The target was an ATP-binding protein.

Target sequence: MSLKQAADILLAAYQAEVEYRHRRFIEDEATKTNIERLAAFLIRNDAKFGVMLCGVPGNGKTTLLYAFQSAVNWLNDIGHFEGKRAGIRIVDAKEVVMLAKDFEAFRNLRNMPMIAIEDMGREPIEVLDYGNILNPVVDMLEYRYNMQLFTFITTNLTKSQIREKYGNRIADRFNEMLEVIIFKNETYRDK

Starting minibinder sequence: MEVLEEYRDKLTEEDIEVLFQISDYLTEDDLEEIFRYIFGAEGDADVLLKKLAKVAFELYEEGEERKRMVVFSLYFRVVVVKRRKEEEEARQ

Modelled complex:
């Protein structure tokens, strides 16, 4: 499957998600470029094993995440991926923190082939619990990066706010592990 | 096709033209079931999704980009309706 074909699939899924959210679909170059960048992950073997969508609140990022999930499900239905894949499990970042209290549930999530973590940055930071995990979301991502497991992240935080919340070391680590895509909702600007 | 006229006010002219051209892949009965689900939430989404995925794959192998995109549009519209239906049921 070519990158163009993957992008066409993702665009169709994105359009369906936009229309069901009662929003005007705007086919512009920024959206098309972001879809093409994301579509590369559908055909695998990228240098980075994750993507982070950053942008203003307003569901453009969530819309694209659901579109991506739907595209993955279609590829599963036609047998594109080797073996059996469960698709993308979507969890809130706060849920990841809660799962850290249940080691087996946390371990099961972190080993899934593909997950999405929504709303990164709103979770409480579990700081200094006898030298344990400073932030379960960061631990989840670092493990998955080392194991070459795909992770999709959405956040309303800007790059500077990520650096403020997580510190310089972790923010630099995110940039190393993830392709950062800034998804701007242009609807208010077009009015 | 009679089904395309029945749903004409809910389809674009471009979609109608393409659906007429792919009647060998999606029969009138298929389209009736698909439209009843998309516009009325009636039917079995899993059955429709498997059928649409197969047709999209067959058109992909033949290089018919426009036809493929219309079938993908139907596929993802079924997906979104299914998810909305499941979300509404979970709230009850």
């Amino acid at each position: 499957m070519s990158l163009k074909q993957a992008a066409d699939i993702l665009l169709a899924a994105y359009q369906a998600e936009v229309e069901y959210r009662h929003r005007r679909f705007i086919e512009d170059e920024a959206t098309k470029t972001n879809i093409e960048r994301l579509a590369a992950f559908l055909i695998r073997n990228d240098a980075k094993f994750g993507v982070m969508l950053c942008g203003v609140p307003g569901n453009g990022k969530t819309t694209l995440l659901y579109a991506f999930q739907s595209a993955v499900n279609w590829l599963n239905d036609i047998g594109h991926f080797e073996g059996k894949r469960a698709g993308i499990r979507i969890v809130d970042a706060k849920e990841v923190v809660m799962l850290a209290k249940d080691f087996e549930a946390f371990r099961n999530l972190r080993n899934m082939p593909m997950i999405a973590i929504e709303d990164m940055g709103r979770e409480p930071i579990e700081v200094l619990d006898y030298g344990n995990i400073l932030n379960p979301v960061v631990d989840m991502l670092e493990y998955r990066y080392n194991m070459q497991l795909f992770t999709f992240i959405t956040t309303n935080l800007t790059k500077s706010q990520i650096r403020e919340k997580y510190g310089n070391r972790i923010a630099d680590r995110f940039n190393e592990m993830l392709e950062v895509i800034i998804f701007k909702n242009e609807t208010y600007r077009d009015k | 096709m009679e089904v395309l006229e029945e749903y004409r006010d809910k389809l674009t002219e471009e979609d109608i033209e393409v659906l007429f051209q792919i009647s060998d892949y999606l029969t009138e009965d298929d389209l009736e079931e698909i439209f009843r689900y998309i516009f009325g939430a009636e039917g079995d989404a899993d059955v429709l999704l498997k059928k649409l995925a197969k047709v999209a794959f067959e058109l992909y192998e033949e290089g018919e980009e426009r036809k493929r995109m219309v079938v993908f549009s139907l596929y993802f519209r079924v997906v979104v309706v299914k998810r909305r239906k499941e979300e509404e049921e979970a709230r009850q």

All structures and binding effects described here are model predictions, and experiments might show something different.

The first design carried the swap R83N and was predicted to bind more weakly than the starting binder. Arg83, in the binder's fifth helix, had formed a salt bridge with target Glu17 and rested against target Tyr66, although it also lay near the like charge of target Arg21. The shorter, neutral asparagine kept no lasting contact with the target. The starting sequence remained the current lead.

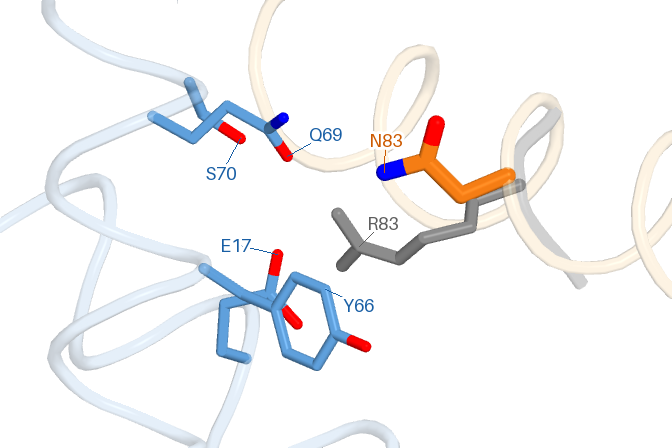
R83N is shown near target Glu17, Tyr66, Gln69 and Ser70, with the old side chain in gray, the new one in orange and the target's residues in blue. These views use one predicted model apiece and draw its polar contacts as dashes; the text follows the consensus of the predictions, so the two can differ.

With R83A at the same position, predicted affinity was essentially unchanged. Alanine also gave up the contacts of arginine, while the backbone of binder Tyr60 gained a hydrogen bond to target Gln5. That bond may have offered some compensation, or the salt bridge may have been worth little with a positive charge so close. Either way, losing the bridge did not always carry a penalty. The swap was not kept.

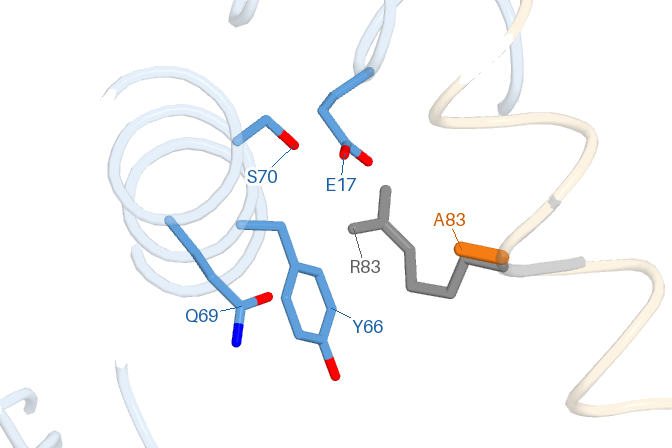
R83A is shown with target Glu17, Tyr66, Gln69 and Ser70.

The R83I design scored below the current lead. It could not be placed on the target with confidence, so there were no reliable new contacts to compare with those of arginine. Isoleucine and asparagine both favor helices less than alanine or arginine, which may have contributed to their poorer showing.

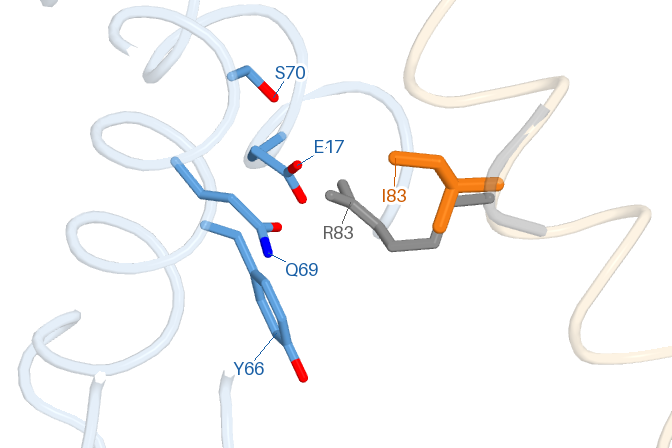
R83I appears beside target Glu17, Tyr66, Gln69 and Ser70.

In the binder's third helix, I38D left predicted affinity about where it had been. Neither isoleucine nor aspartate made a persistent contact with the target, which probably explains why exchanging a hydrophobic side chain for a charged one mattered so little. The current lead retained Ile38.

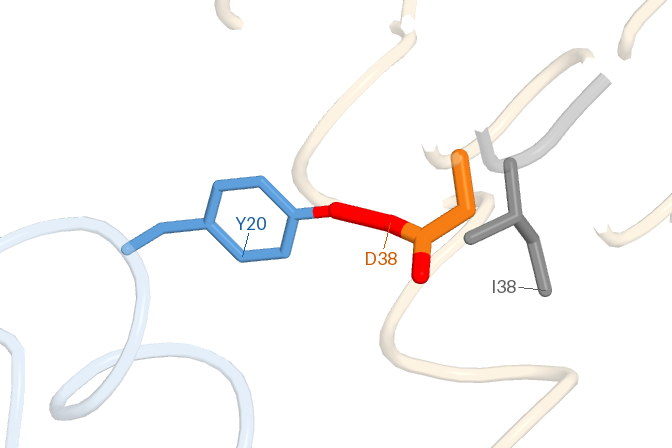
I38D is shown with target Tyr20.

The swap F76Y, in the fifth helix, was expected to reduce affinity. Binder Phe76 had nestled among target Ile9, Ala12, Ala13, Ser70 and Ala71, a largely nonpolar patch lined mostly by small side chains. The tyrosine design gave no dependable bound arrangement and was set aside. A plausible reading is that the patch had little room for an added hydroxyl, or could not repay the cost of removing it from water.

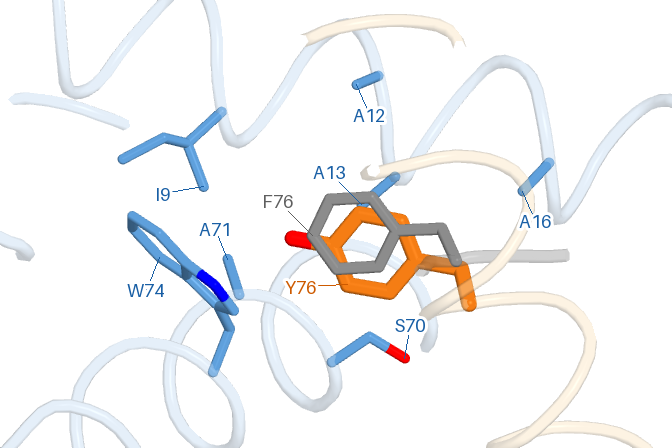
F76Y is shown among target Ile9, Ala12, Ala13, Ala16, Ser70, Ala71 and Trp74.

One position along, R77Y scored about level with the current lead. Binder Arg77 had only grazed target Ala16, whereas tyrosine lay against that residue and formed a hydrogen bond with target Glu19. The added contacts brought no clear predicted benefit, perhaps because a hydrogen bond at an interface often just replaces one to water. Arginine stayed.

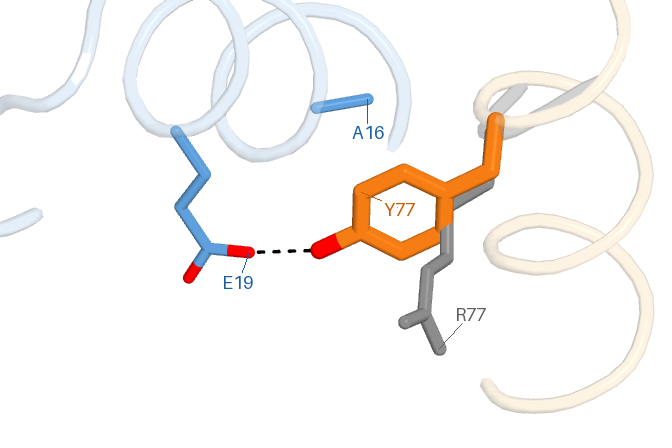
R77Y appears next to target Ala16 and Glu19.

The design bearing R68Y, earlier in the fifth helix, was predicted to bind more tightly. Binder Arg68 had made glancing contact with target Gln5 and Asp8, and tyrosine merely brushed Gln5, so the contacts did not account for the gain. This design became the current lead, and Tyr68 was carried forward.

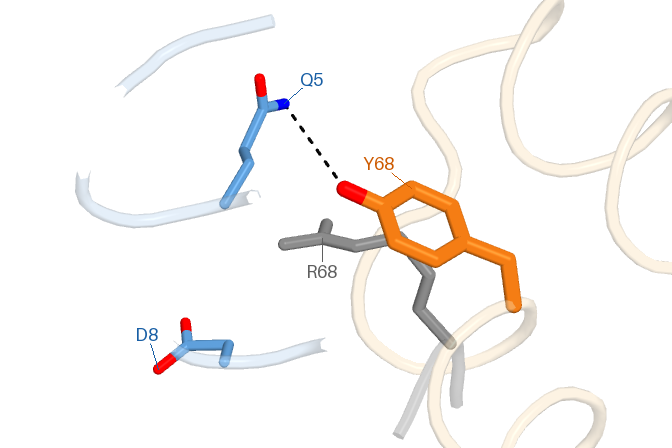
R68Y is shown with target Gln5 and Asp8.

With F57V, in the binder's fourth helix, predicted affinity decreased. In the current lead, Phe57 lay against both Trp74 and Ile78 of the target, but valine reached only Ile78. Binder Phe76 picked up a contact with target Trp74, evidently without making up the difference. The larger aromatic ring seemed better able to span the two hydrophobic residues, and it was retained.

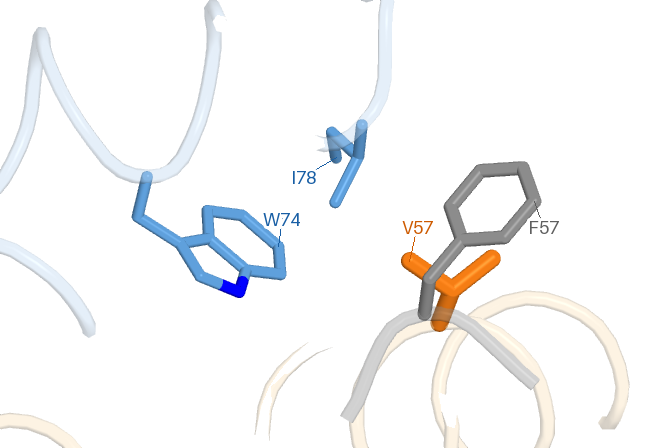
F57V is shown beside target Trp74 and Ile78.

The F76M design scored far below the current lead. Methionine preserved the contacts with target Ala13 and Ser70 and added Ala16, but lost Ile9, Ala12 and Ala71. Elsewhere, binder Phe72 gained a contact with target Ala12, while binder Tyr60 and Val80 lost theirs with target Met1 and Glu17, respectively. Hydrophobic character alone appeared insufficient here, since a flexible chain did not cover the patch as the flat ring had.

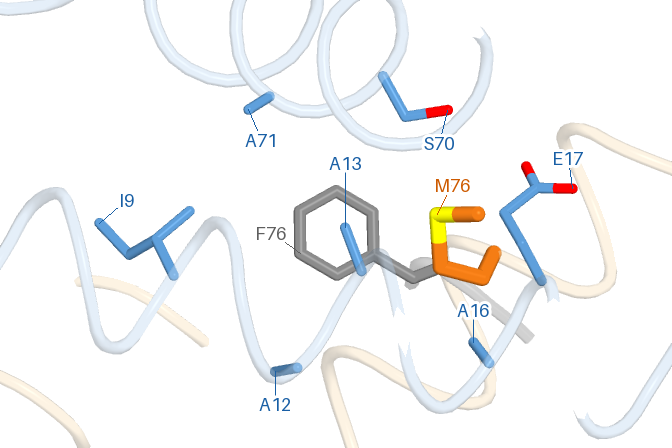
F76M appears among target Ile9, Ala12, Ala13, Ala16, Glu17, Ser70 and Ala71.

Another swap at that position, F76I, was expected to reduce affinity. Like methionine, isoleucine touched target Ala13, Ala16 and Ser70 and let go of Ile9, Ala12 and Ala71, with binder Phe72 again reaching Ala12. Taken with the tyrosine and methionine designs, this suggested that the site favored both the shape of a phenyl ring and its nonpolar edge. Phe76 stayed in place.

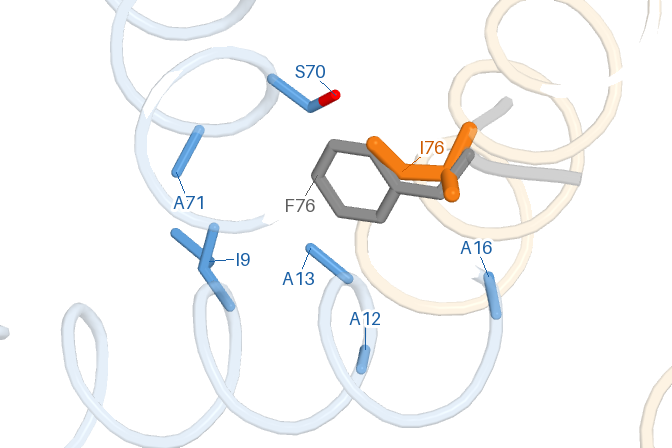
F76I is shown with target Ile9, Ala12, Ala13, Ala16, Ser70 and Ala71.

When R83F was introduced, predicted affinity decreased sharply. The salt bridge to target Glu17 and the contact with target Tyr66 disappeared, and phenylalanine found no stable partner in their place. Because alanine had shed the same contacts harmlessly in the starting binder, their loss did not readily explain so large a drop. A bulky hydrophobic group with nothing to cover may have been a liability of its own. The current lead kept Arg83.

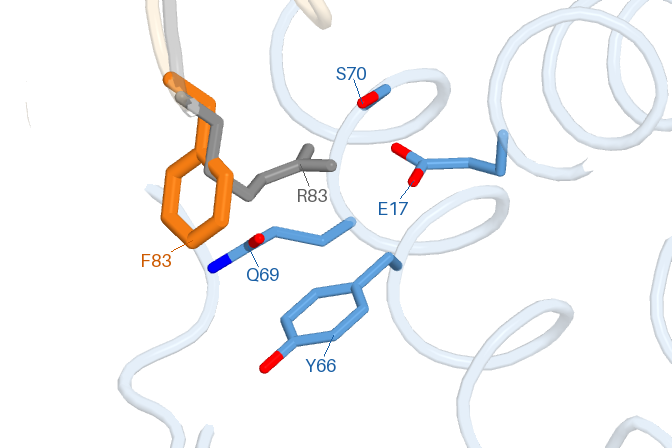
R83F appears near target Glu17, Tyr66, Gln69 and Ser70.

The Y75D design was predicted to bind much more weakly than the current lead. Tyr75, in the binder's fifth helix, had leaned on target Trp74, and with aspartate there the binder's placement became uncertain. A small carboxylate is a poor substitute for an aromatic surface. It might also have been repelled by target Asp77, to which Tyr75 had hydrogen bonded in the starting complex, though no reliable structure was available to support that idea. The swap was dropped.

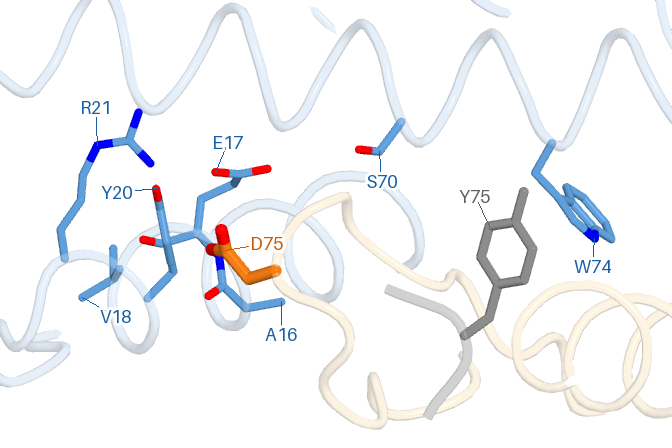
Y75D is shown with the variant laid onto the earlier design's pose, alongside target Ala16, Glu17, Val18, Tyr20, Arg21, Ser70 and Trp74.

With F35N, in the binder's third helix, predicted affinity increased. Neither phenylalanine nor asparagine engaged the target in any sustained way, so the interface offered no direct explanation. An effect on the binder's own fold or surface was possible, but remained conjecture. The design became the current lead, now carrying Asn35 along with Tyr68.

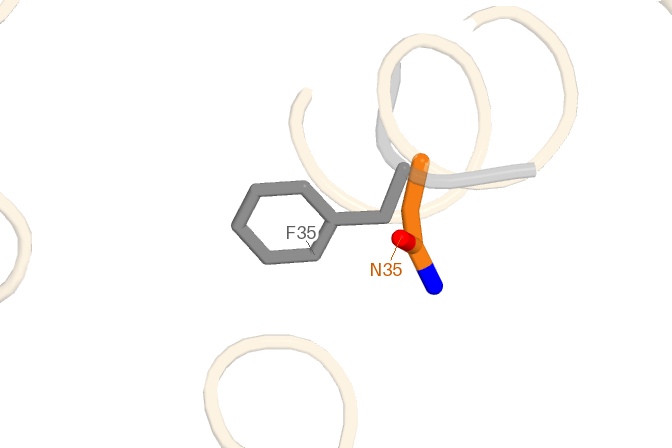
F35N is shown on the binder, with no target residue close enough to be drawn.

The swap Y60M, in the fourth helix, was expected to enhance affinity. Binder Tyr60 had rested on target Met1 and hydrogen bonded to its backbone. Methionine lay against target Met1, Gln5 and Trp74, and its own backbone formed a hydrogen bond with Gln5.

Nearby contacts shifted as well. Binder Tyr68 exchanged a hydrogen bond to target Gln5 for a hydrogen bond and close contact with target Asp8, while binder Ala56 and Met69 lost touch with target Trp74 and Ile9, respectively. The flexible methionine may have fitted this corner better than a rigid ring, although its own contacts could not be separated from the surrounding adjustments. Met60 joined Asn35 and Tyr68 in the current lead.

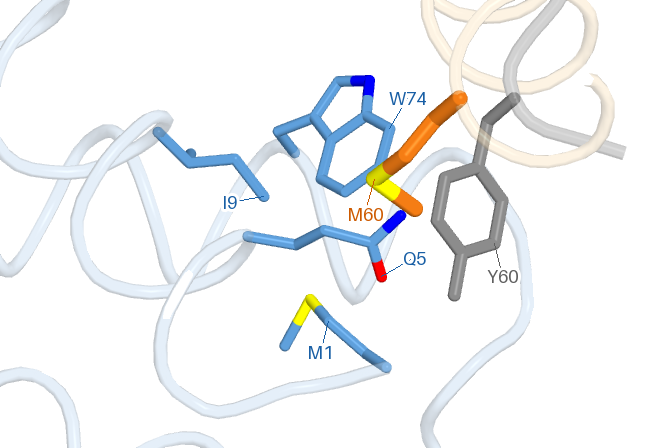
Y60M is shown among target Met1, Gln5, Ile9 and Trp74.

The Y68R design, which restored the starting residue at that position, scored far below the current lead. Arginine formed a salt bridge with target Asp8 in place of the tyrosine's hydrogen bond and packing. At the same time, binder Phe57 parted from target Trp74, and binder Met60 lost both its packing and its backbone hydrogen bond with target Gln5. The charge pair apparently could not offset these losses along the fourth helix, and Tyr68 was retained.

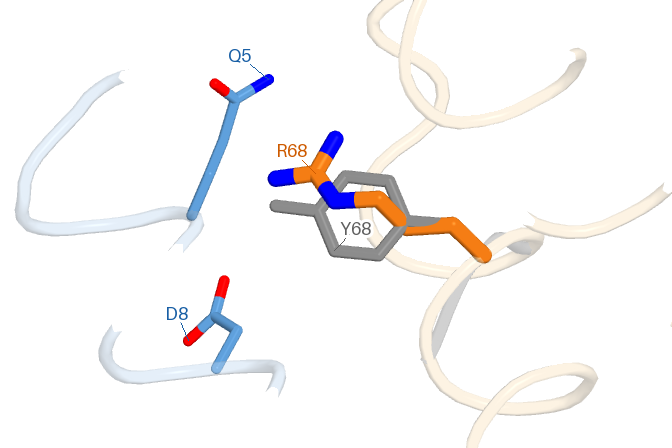
Y68R appears beside target Gln5 and Asp8.

With Y68E, the binder was predicted to bind more weakly than the current lead. Glutamate made no contact with target Asp8, which shares its charge, and only skimmed target Gln5. The backbone hydrogen bond from binder Met60 to Gln5 was again lost. Since side chains of either charge fell short, and the positive one by more, simple electrostatics was an unlikely explanation. Tyrosine may instead have helped to seat the neighboring part of the interface.

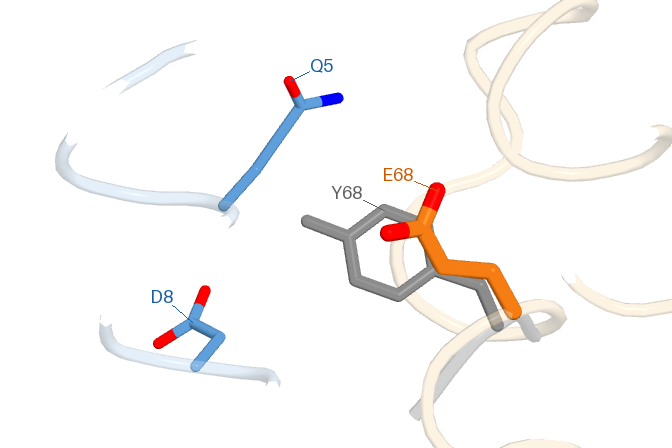
Y68E is shown with target Gln5 and Asp8.

The best design overall was F35N/Y60M/R68Y. It was predicted to bind far more tightly than the starting binder, and its interface was modelled with confidence.

Final sequence: MEVLEEYRDKLTEEDIEVLFQISDYLTEDDLEEINRYIFGAEGDADVLLKKLAKVAFELMEEGEERKYMVVFSLYFRVVVVKRRKEEEEARQ

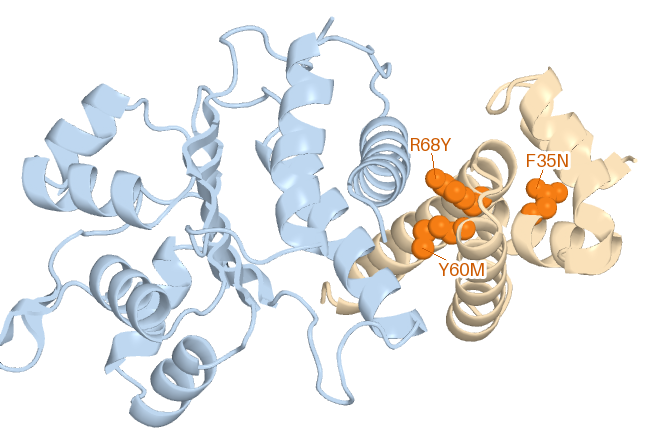
The whole final complex is shown with the target in pale blue, the binder in pale orange and the side chains changed by F35N/Y60M/R68Y as orange spheres.

Against this target, the predictions favored a binder whose fourth and fifth helices laid aromatic and other nonpolar side chains over a mostly helical surface. Binder position 76 was best served by phenylalanine, which covered target Ile9, Ala12, Ala13, Ser70 and Ala71. Target Trp74 was a second focus, surrounded by binder Phe57, Met60, Phe72 and Tyr75. Aromatic rings were preferred at 57 and 75 over the single alternative tried at each, and methionine over tyrosine at 60, while Phe72 was never varied. At 68, the predictions favored tyrosine lying against target Asp8 and hydrogen bonding to it.

Around this core, binder Glu65, Arg77 and Arg83 formed salt bridges with target Lys4, Glu19 and Glu17, respectively, and binder Val80 and Arg84 rested on target Tyr20. Of these binder positions only 77 and 83 were varied, and in the starting binder they tolerated tyrosine and alanine, respectively. Away from the interface, asparagine was favored over phenylalanine at 35 for reasons the contacts did not reveal.

The predictions argued against tyrosine, methionine or isoleucine at binder position 76, valine at 57, aspartate at 75, arginine or glutamate at 68, and asparagine, isoleucine or phenylalanine at 83. On the whole, they favored preserving closely fitted nonpolar contacts over adding an isolated hydrogen bond or salt bridge.